The target was the regulatory protein RecX from Oceanospirillaceae: MKKQKLDPLDRAALMRVAVDLLSRREYSRQELWRKLSPRAADTADVESVLIDLSERHWQSDERFSESFLRSRVARGHGPVRVRQALREKGIKDELVKQSLDACDQDWYQLASDVAAKKLASLKGEPQDIRAKLYRFLAYRGFSSDQIQTVIERVSIEDTCD

The starting binder was a nanobody: EVQLVESGGGLVQPGGSLRLSCAASGFTFIVDEMSWVRQAPGKGLEWVSYILDSSGTTNYADSVKGRFTISRDNSKNTLYLQMNSLRAEDTASYYCARYAYTRGSLFVWGQGTLVTVSS

Here is the predicted structure of the unmutated complex.
């Protein structure tokens, strides 16, 4: 269902909306573009606003990427999923790599923590439990090396009985 | 041309107080909203407080509620932020902003004033 259209926004109104958004959290340039462009009287004003916000350091794809990555790690997401999500937010590949390299996250430890939490809810033969755990960690975006390392170290017992 | 100039920042110890001022020049029309926004070093923007011109209604972010007071002096065309019981996390550049929509959109802000809370 389409939202009801509002009067198109001029440059000052676009700037106010953007500053209001940024005053609540970090946004990527692409996120702001997607939010502002449908409301703009002239999309050239959106480009002008985004340049101004970047020059003032009020908007930063670098800060957004750091904040976003930290949030996804807290949710138990692995590096493969985080990389894809950053790209979907319009972050260029070079910055995605820089952000992942700079975050100093122990991905093996995170995979371990996530696996331990999930394991408590799994039932069945040990072989079936390992398969379920592998698929779950892959869905969370951990690499095959990370998943394999975690699964090899986890003690799995049949608890169905 | 509308210009906003913030002042009153500086170094203060935790528990101290500062009063920020934001003087406007170059305009004679009514604005709808005046606000303070801050940016801590290396961080993004954070909304602090606003005051609505027509009603005088004020509102504050939870992080400053009870410690900060926004006010204005129309005869001097100046917005104020009284900051009491300052904490290290209040360290930031503080920007005032003014918004009007009644006669075409206007949104302006100043260059900011730095507040440092450190022992």
């Amino acid at each position: 269902m389409k939202k009801q259209k509002l009067d198109p926004l001029d440059r000052a109104a676009l700037m106010r909306v953007a500053v209001d958004l940024l005053s609540r959290r970090e946004y990527s340039r692409q996120e702001l573009w997607r939010k502002l462009s449908p409301r703009a009287a002239d999309t050239a004003d959106v480009e002008s606003v985004l340049i101004d916000l970047s020059e003032r350091h009020w908007q930063s794809d670098e800060r957004f990427s750091e904040s976003f990555l930290r949030s996804r790690v807290a949710r138990g997401h692995g590096p493969v999923r985080v990389r894809q999500a950053l790209r979907e937010k319009g972050i260029k590949d070079e910055l995605v790599k820089q952000s992942l390299d700079a975050c100093d996250q122990d991905w093996y430890q995170l995979a371990s923590d996530v696996a331990a939490k999930k394991l408590a809810s799994l039932k069945g033969e040990p072989q079936d439990i390992r398969a379920k755990l592998y698929r779950f960690l892959a869905y969370r975006g951990f690499s095959s090396d990370q998943i394999q390392t975690v699964i090899e170290r986890v003690s799995i017992e049949d608890t169905c009985d | 041309e509308v210009q906003l100039v913030e002042s009153g920042g500086g170094l203060v110890q935790p528990g101290g107080s500062l009063r920020l001022s934001c003087a406007a020049s170059g305009f004679t029309f009514i604005v709808d909203e005046m606000s303070w926004v801050r940016q801590a070093p290396g961080k993004g923007l954070e909304w602090v407080s606003y005051i609505l011109d027509s009603s005088g209604t004020t509102n504050y972010a939870d992080s400053v509620k009870g410690r900060f007071t926004i006010s204005r002096d129309n005869s001097k065309n100046t917005l104020y932020l009284q900051m009491n019981s300052l904490r290290a996390e209040d360290t930031a550049s503080y920007y005032c902003a003014r918004y009007a929509y009644t006669r075409g959109s206007l949104f302006v802000w100043g260059q900011g004033t730095l507040v440092t809370v450190s022992s």

The site was a largely helical surface formed by RecX residues 10–26 and 56–58. In the binder's framework, Leu45, Tyr95 and Trp109 gathered around RecX Trp58, and Trp47 made a backbone hydrogen bond with RecX Ser23. From CDR3, the third binding loop, Phe107 lay against RecX Ala12, Met15, Arg16 and Val19.

Numbering is sequential along each chain and follows no antibody scheme, and every mutated residue belongs to the binder. All structures and changes in binding here were predicted by computation, and none was measured.

The first mutant changed alanine 100 to valine, leucine 106 to proline and phenylalanine 107 to aspartate. It was predicted to bind far worse than the starting design, which remained the parent sequence, the best so far. The mutant could not be placed reliably on RecX, so there were no new contacts to explain the loss.

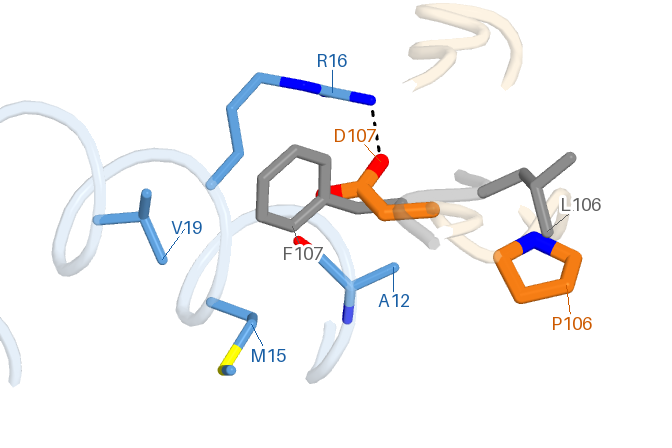
Phenylalanine 107 to aspartate and leucine 106 to proline, with old side chains gray, new ones orange, and RecX Ala12, Met15, Arg16 and Val19 blue. Here and below, any dashes link polar atoms that lie close in one sampled model; the discussion ignores those that don't recur across predictions.

Changing tyrosine 99 to phenylalanine, leucine 106 to phenylalanine and phenylalanine 107 to leucine also made predicted binding far worse. Position 99 still met RecX Arg16, but Leu107 reached only the target's Ala12 and Met15. The framework also lost contact with RecX Leu22 and Ser23, suggesting that loop changes could unsettle distant parts of the interface.

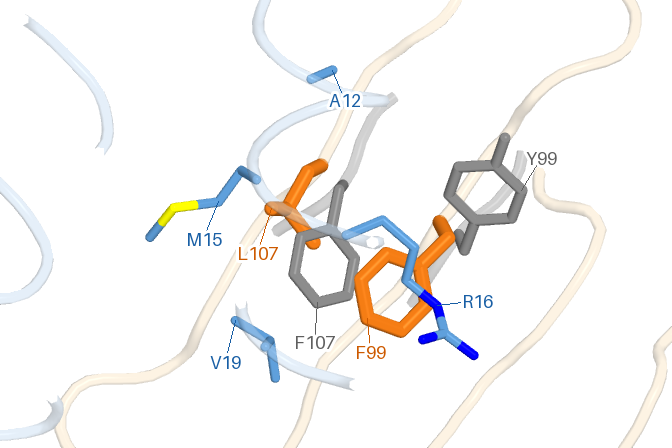
Phenylalanine 107 to leucine and tyrosine 99 to phenylalanine, with RecX Ala12, Met15, Arg16 and Val19.

Next came tyrosine 50 to arginine, serine 55 to threonine and tyrosine 101 to histidine. This mutant was predicted to bind better and became the parent sequence. None of these positions touched RecX consistently before or after, and binder Ser105 lost one hydrogen bond to RecX Asp10, though its backbone made another. The contacts left the gain unexplained.

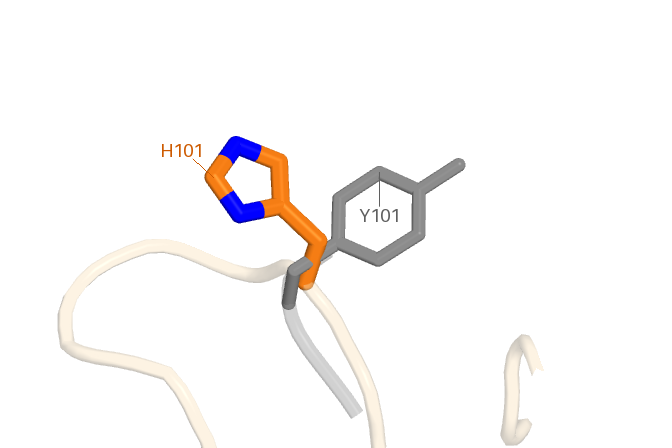
Tyrosine 101 to histidine, with no RecX residue near enough to draw.

With tyrosine 99 to aspartate, glycine 104 to tyrosine and serine 105 to arginine, the nanobody was predicted to bind much worse. Asp99 gained a salt bridge to RecX Arg16, but position 105 lost its backbone hydrogen bond to RecX Asp10, which Tyr104 only grazed. An attractive new charge pair was not enough to carry the combination.

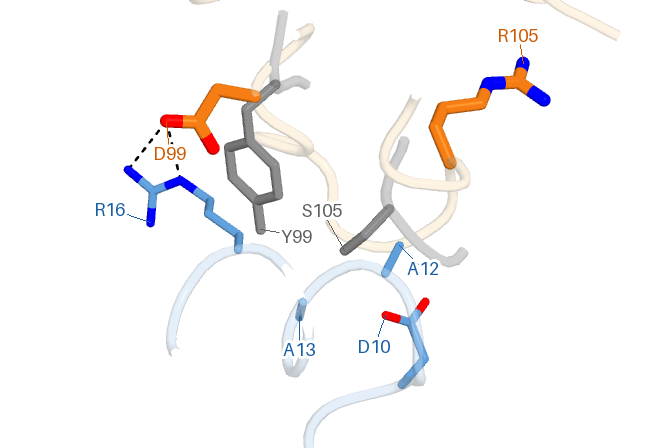
Serine 105 to arginine and tyrosine 99 to aspartate, with RecX Asp10, Ala12, Ala13 and Arg16.

Mutating tyrosine 99 to tryptophan, serine 105 to valine and phenylalanine 107 to glycine brought a large predicted loss. The bigger ring at 99 reached RecX Val19 as well as Arg16, but positions 105 and 107 both disengaged. Glycine has no side chain, so it probably left exposed some of the surface that phenylalanine had covered.

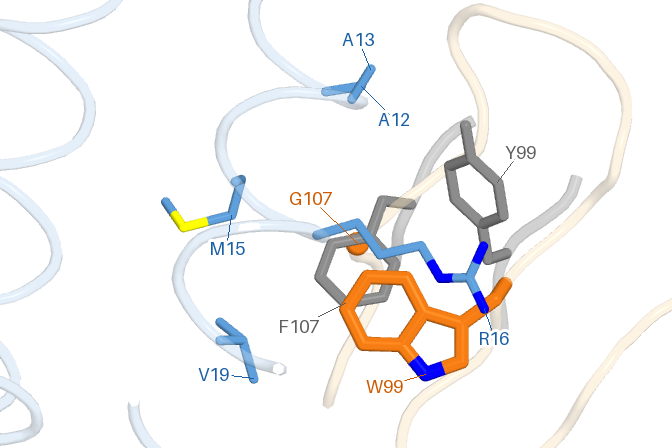
Phenylalanine 107 to glycine and tyrosine 99 to tryptophan, with RecX Ala12, Met15, Arg16 and Val19.

The combination of aspartate 53 to proline, threonine 55 to serine and leucine 106 to proline was predicted to bind far worse. Binder Arg103 gained a hydrogen bond to the backbone of RecX Pro8, while binder Ser105 lost its bond to RecX Asp10. The mutated residues hardly met the target, so the prolines may have acted by constraining their loops.

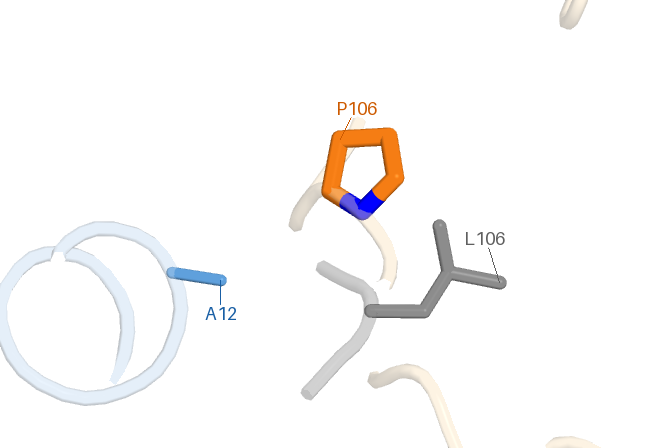
Leucine 106 to proline, beside RecX Ala12.

For glycine 104 to aspartate, leucine 106 to alanine and phenylalanine 107 to leucine, the prediction was again far worse binding. Leu107 kept RecX Met15 and Arg16 but lost Ala12 and Val19, and other contacts with RecX Ser23 and Asp10 disappeared. Once more, leucine covered less of the helix than the aromatic ring had.

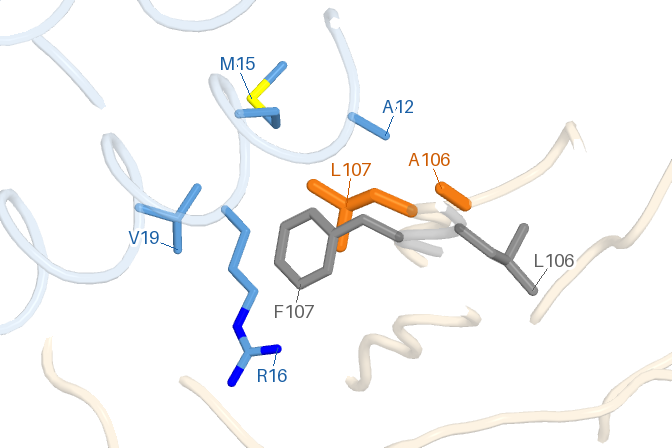
Phenylalanine 107 to leucine and leucine 106 to alanine, with RecX Ala12, Met15, Arg16 and Val19.

The next mutant carried arginine 98 to proline, leucine 106 to proline and phenylalanine 107 to aspartate. Predicted to bind better, it became the parent sequence. The binder shifted on the target, and Asp107 traded the ring's broad packing for a salt bridge with RecX Arg11 while staying against Ala12. The first mutant had shared two of these mutations, so context mattered. Pro98 made no steady contact but may have reshaped the loop, although the two mutants also differed elsewhere.

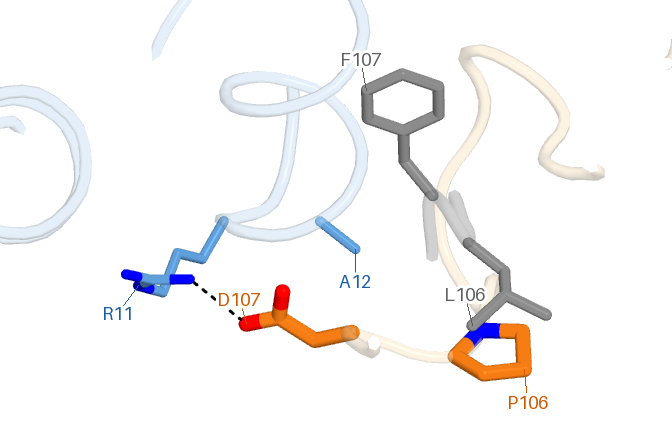
Phenylalanine 107 to aspartate and leucine 106 to proline near RecX Arg11 and Ala12, with the old binder overlaid on the new pose.

Returning arginine 50 to tyrosine and threonine 55 to serine, along with changing alanine 100 to valine, made predicted binding worse. Val100 brushed RecX Ala13 and Arg16, while positions 50 and 55 still had no steady contact. Nothing in these contacts accounted for the decline.

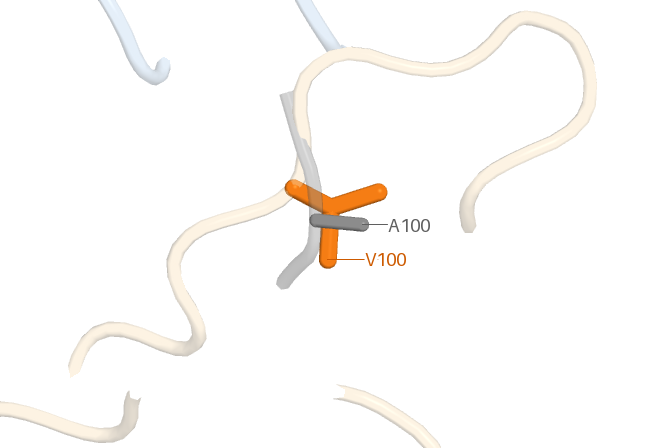
Alanine 100 to valine, with no RecX residue close enough to show.

A mutant with serine 35 to glutamine, threonine 102 to alanine and aspartate 107 to isoleucine was predicted to bind far worse. Ile107 lost both the salt bridge to RecX Arg11 and the packing against Ala12, a plausible cause. Gln35 and Ala102 offered little contact, and a new backbone hydrogen bond from binder Gly110 to RecX Arg56 did not compensate.

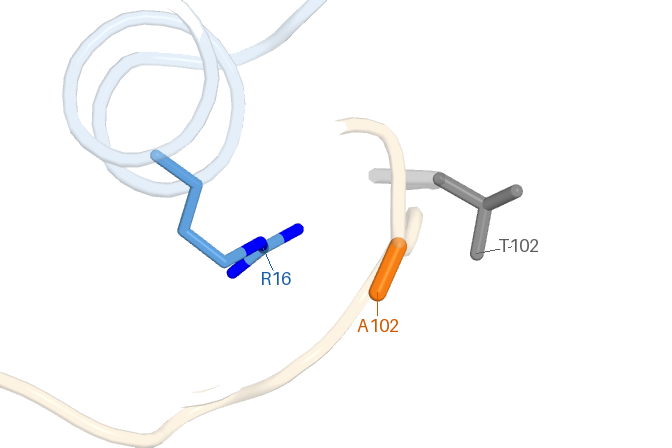
Threonine 102 to alanine near RecX Arg16, with the old binder overlaid on the new pose.

After alanine 97 to valine, serine 105 to histidine and aspartate 107 to lysine, predicted binding fell sharply. His105 settled against RecX Ala12, but the salt bridge vanished and binder Trp47 let go of RecX Ser23 and Arg24. Lysine reversed the charge at 107 and was probably repelled by the target's Arg11.

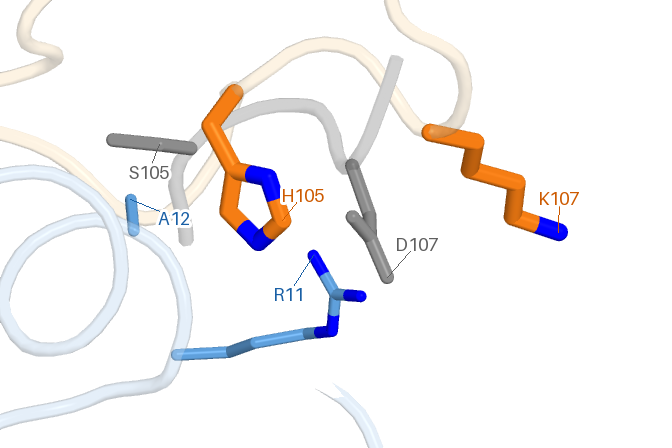
Serine 105 to histidine and aspartate 107 to lysine near RecX Arg11 and Ala12, with the old binder overlaid on the new pose.

Changing alanine 97 to phenylalanine, serine 105 to glutamine and aspartate 107 to isoleucine gave a mutant predicted to bind worse. Phe97 reached RecX Val19 and Trp58, but binder Trp109 lost those same partners, as though one ring had displaced the other. Isoleucine again forfeited the salt bridge.

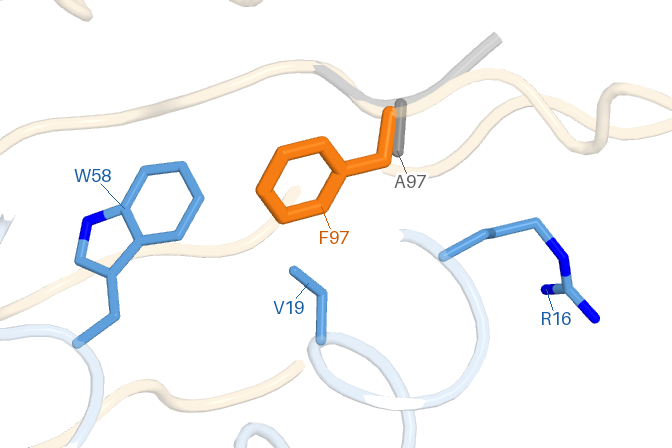
Alanine 97 to phenylalanine, with RecX Arg16, Val19 and Trp58.

Together, glutamate 33 to alanine, histidine 101 to arginine and arginine 103 to proline left predicted binding about the same, and the parent sequence stayed. Glu33 had paired with RecX Arg16 in the starting design but by now, like His101, had no steady partner. Pro103 loosened the contact with RecX Asp10 at no apparent net cost.

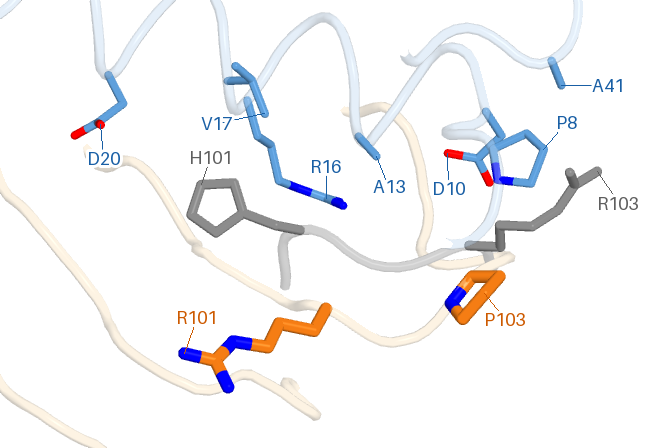
Arginine 103 to proline and histidine 101 to arginine, with RecX residues including Asp10, Ala13 and Arg16.

Then came isoleucine 30 to threonine, methionine 34 to aspartate, threonine 55 to serine and alanine 100 to valine. The mutant was predicted to bind better and took over as the parent sequence. Val100 rested on RecX Ala12, Ala13 and Arg16, which alanine had not held, while binder Leu45, Ala97 and Thr102 gained packing on RecX Val19, Arg16 and Leu9, respectively. Only valine among the new residues touched the target, but it had also appeared in two rejected mutants, so any benefit probably depended on its surroundings.

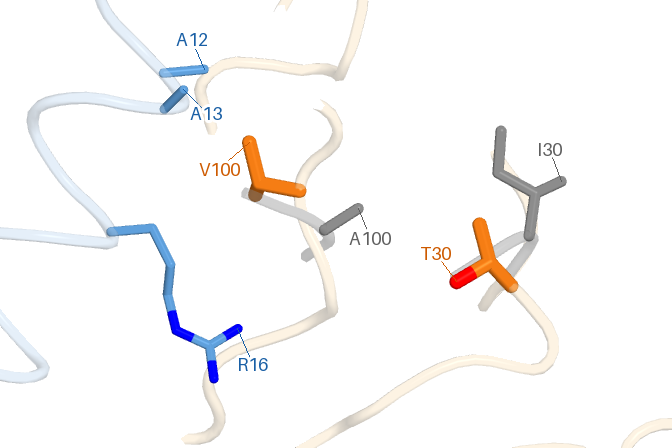
Alanine 100 to valine and isoleucine 30 to threonine, with RecX Ala12, Ala13 and Arg16.

With serine 35 to arginine, tyrosine 99 to glycine, valine 100 to isoleucine and serine 105 to aspartate, predicted binding was essentially unchanged, and the mutations were not kept. Ile100 preserved valine's contacts. Position 35 exchanged a hydrogen bond to RecX Arg16 for a salt bridge to RecX Asp20, and a backbone bond to Arg16 passed from binder Ala97 to Val108. Gains and losses may have cancelled.

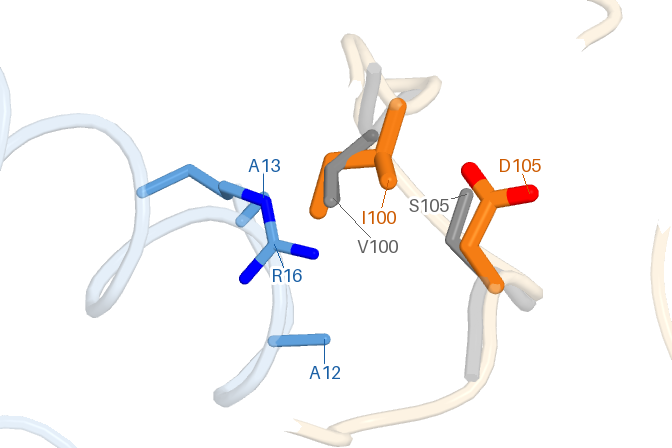
Valine 100 to isoleucine and serine 105 to aspartate, with RecX Ala12, Ala13 and Arg16.

A mutant combining serine 35 to tryptophan, alanine 97 to glutamate, valine 100 to leucine and arginine 103 to tryptophan was predicted to bind worse. The tryptophans added packing on RecX Asp20 and Leu9, but positions 35 and 97 lost their hydrogen bonds to RecX Arg16, and Leu100 came away from the helix. Leucine branches farther from the backbone than valine or isoleucine, which may have spoiled the fit.

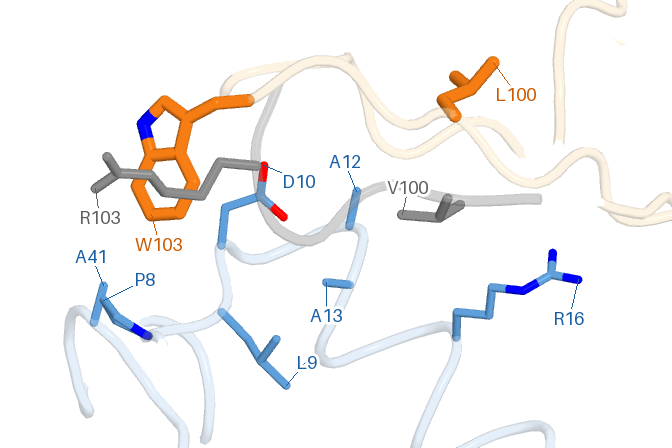
Valine 100 to leucine and arginine 103 to tryptophan, with RecX residues including Leu9, Asp10, Ala12, Ala13 and Arg16.

The best design overall was predicted to bind far better than the start. It carried Thr30, Asp34, Arg50, Pro98, Val100, His101, Pro106 and Asp107, with position 55 back at serine.

Its sequence was: EVQLVESGGGLVQPGGSLRLSCAASGFTFTVDEDSWVRQAPGKGLEWVSRILDSSGTTNYADSVKGRFTISRDNSKNTLYLQMNSLRAEDTASYYCAPYVHTRGSPDVWGQGTLVTVSS

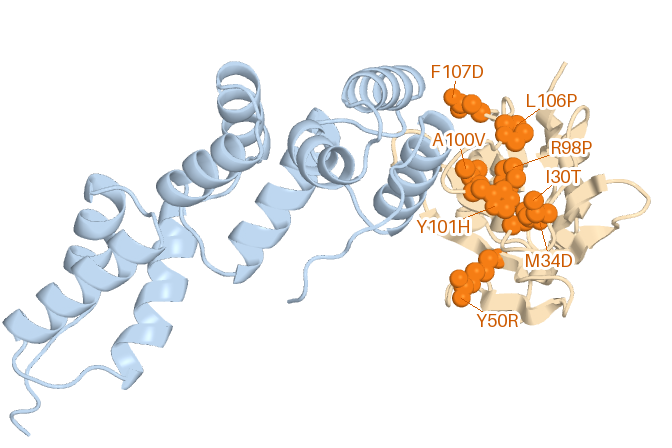
The final complex, with RecX pale blue, the binder pale orange and side chains that differ from the start as orange spheres.

The predictions favored a binder whose nonpolar framework residues, Leu45, Tyr95 and Trp109, together covered RecX Met15, Val19, Leu22 and Trp58, with binder Trp47 bonded to the backbone of RecX Ser23. The target's Arg16 was a hub, held by a salt bridge from binder Glu33 and hydrogen bonds from Ser35 and the backbone at 97 and 98. The binder's backbone at 102 and 104 secured RecX Asp10.

In the final pose, the preferred side chains were an acid at 107, facing RecX Arg11, and valine or isoleucine at 100, against RecX Ala12, Ala13 and Arg16. Because mutations always came in groups, these preferences remain inferences. The predictions argued against leucine or glycine at 107 in the original pose, isoleucine or lysine there after the shift, and bulky replacements at 35 or 97 that gained new contacts at the expense of existing ones.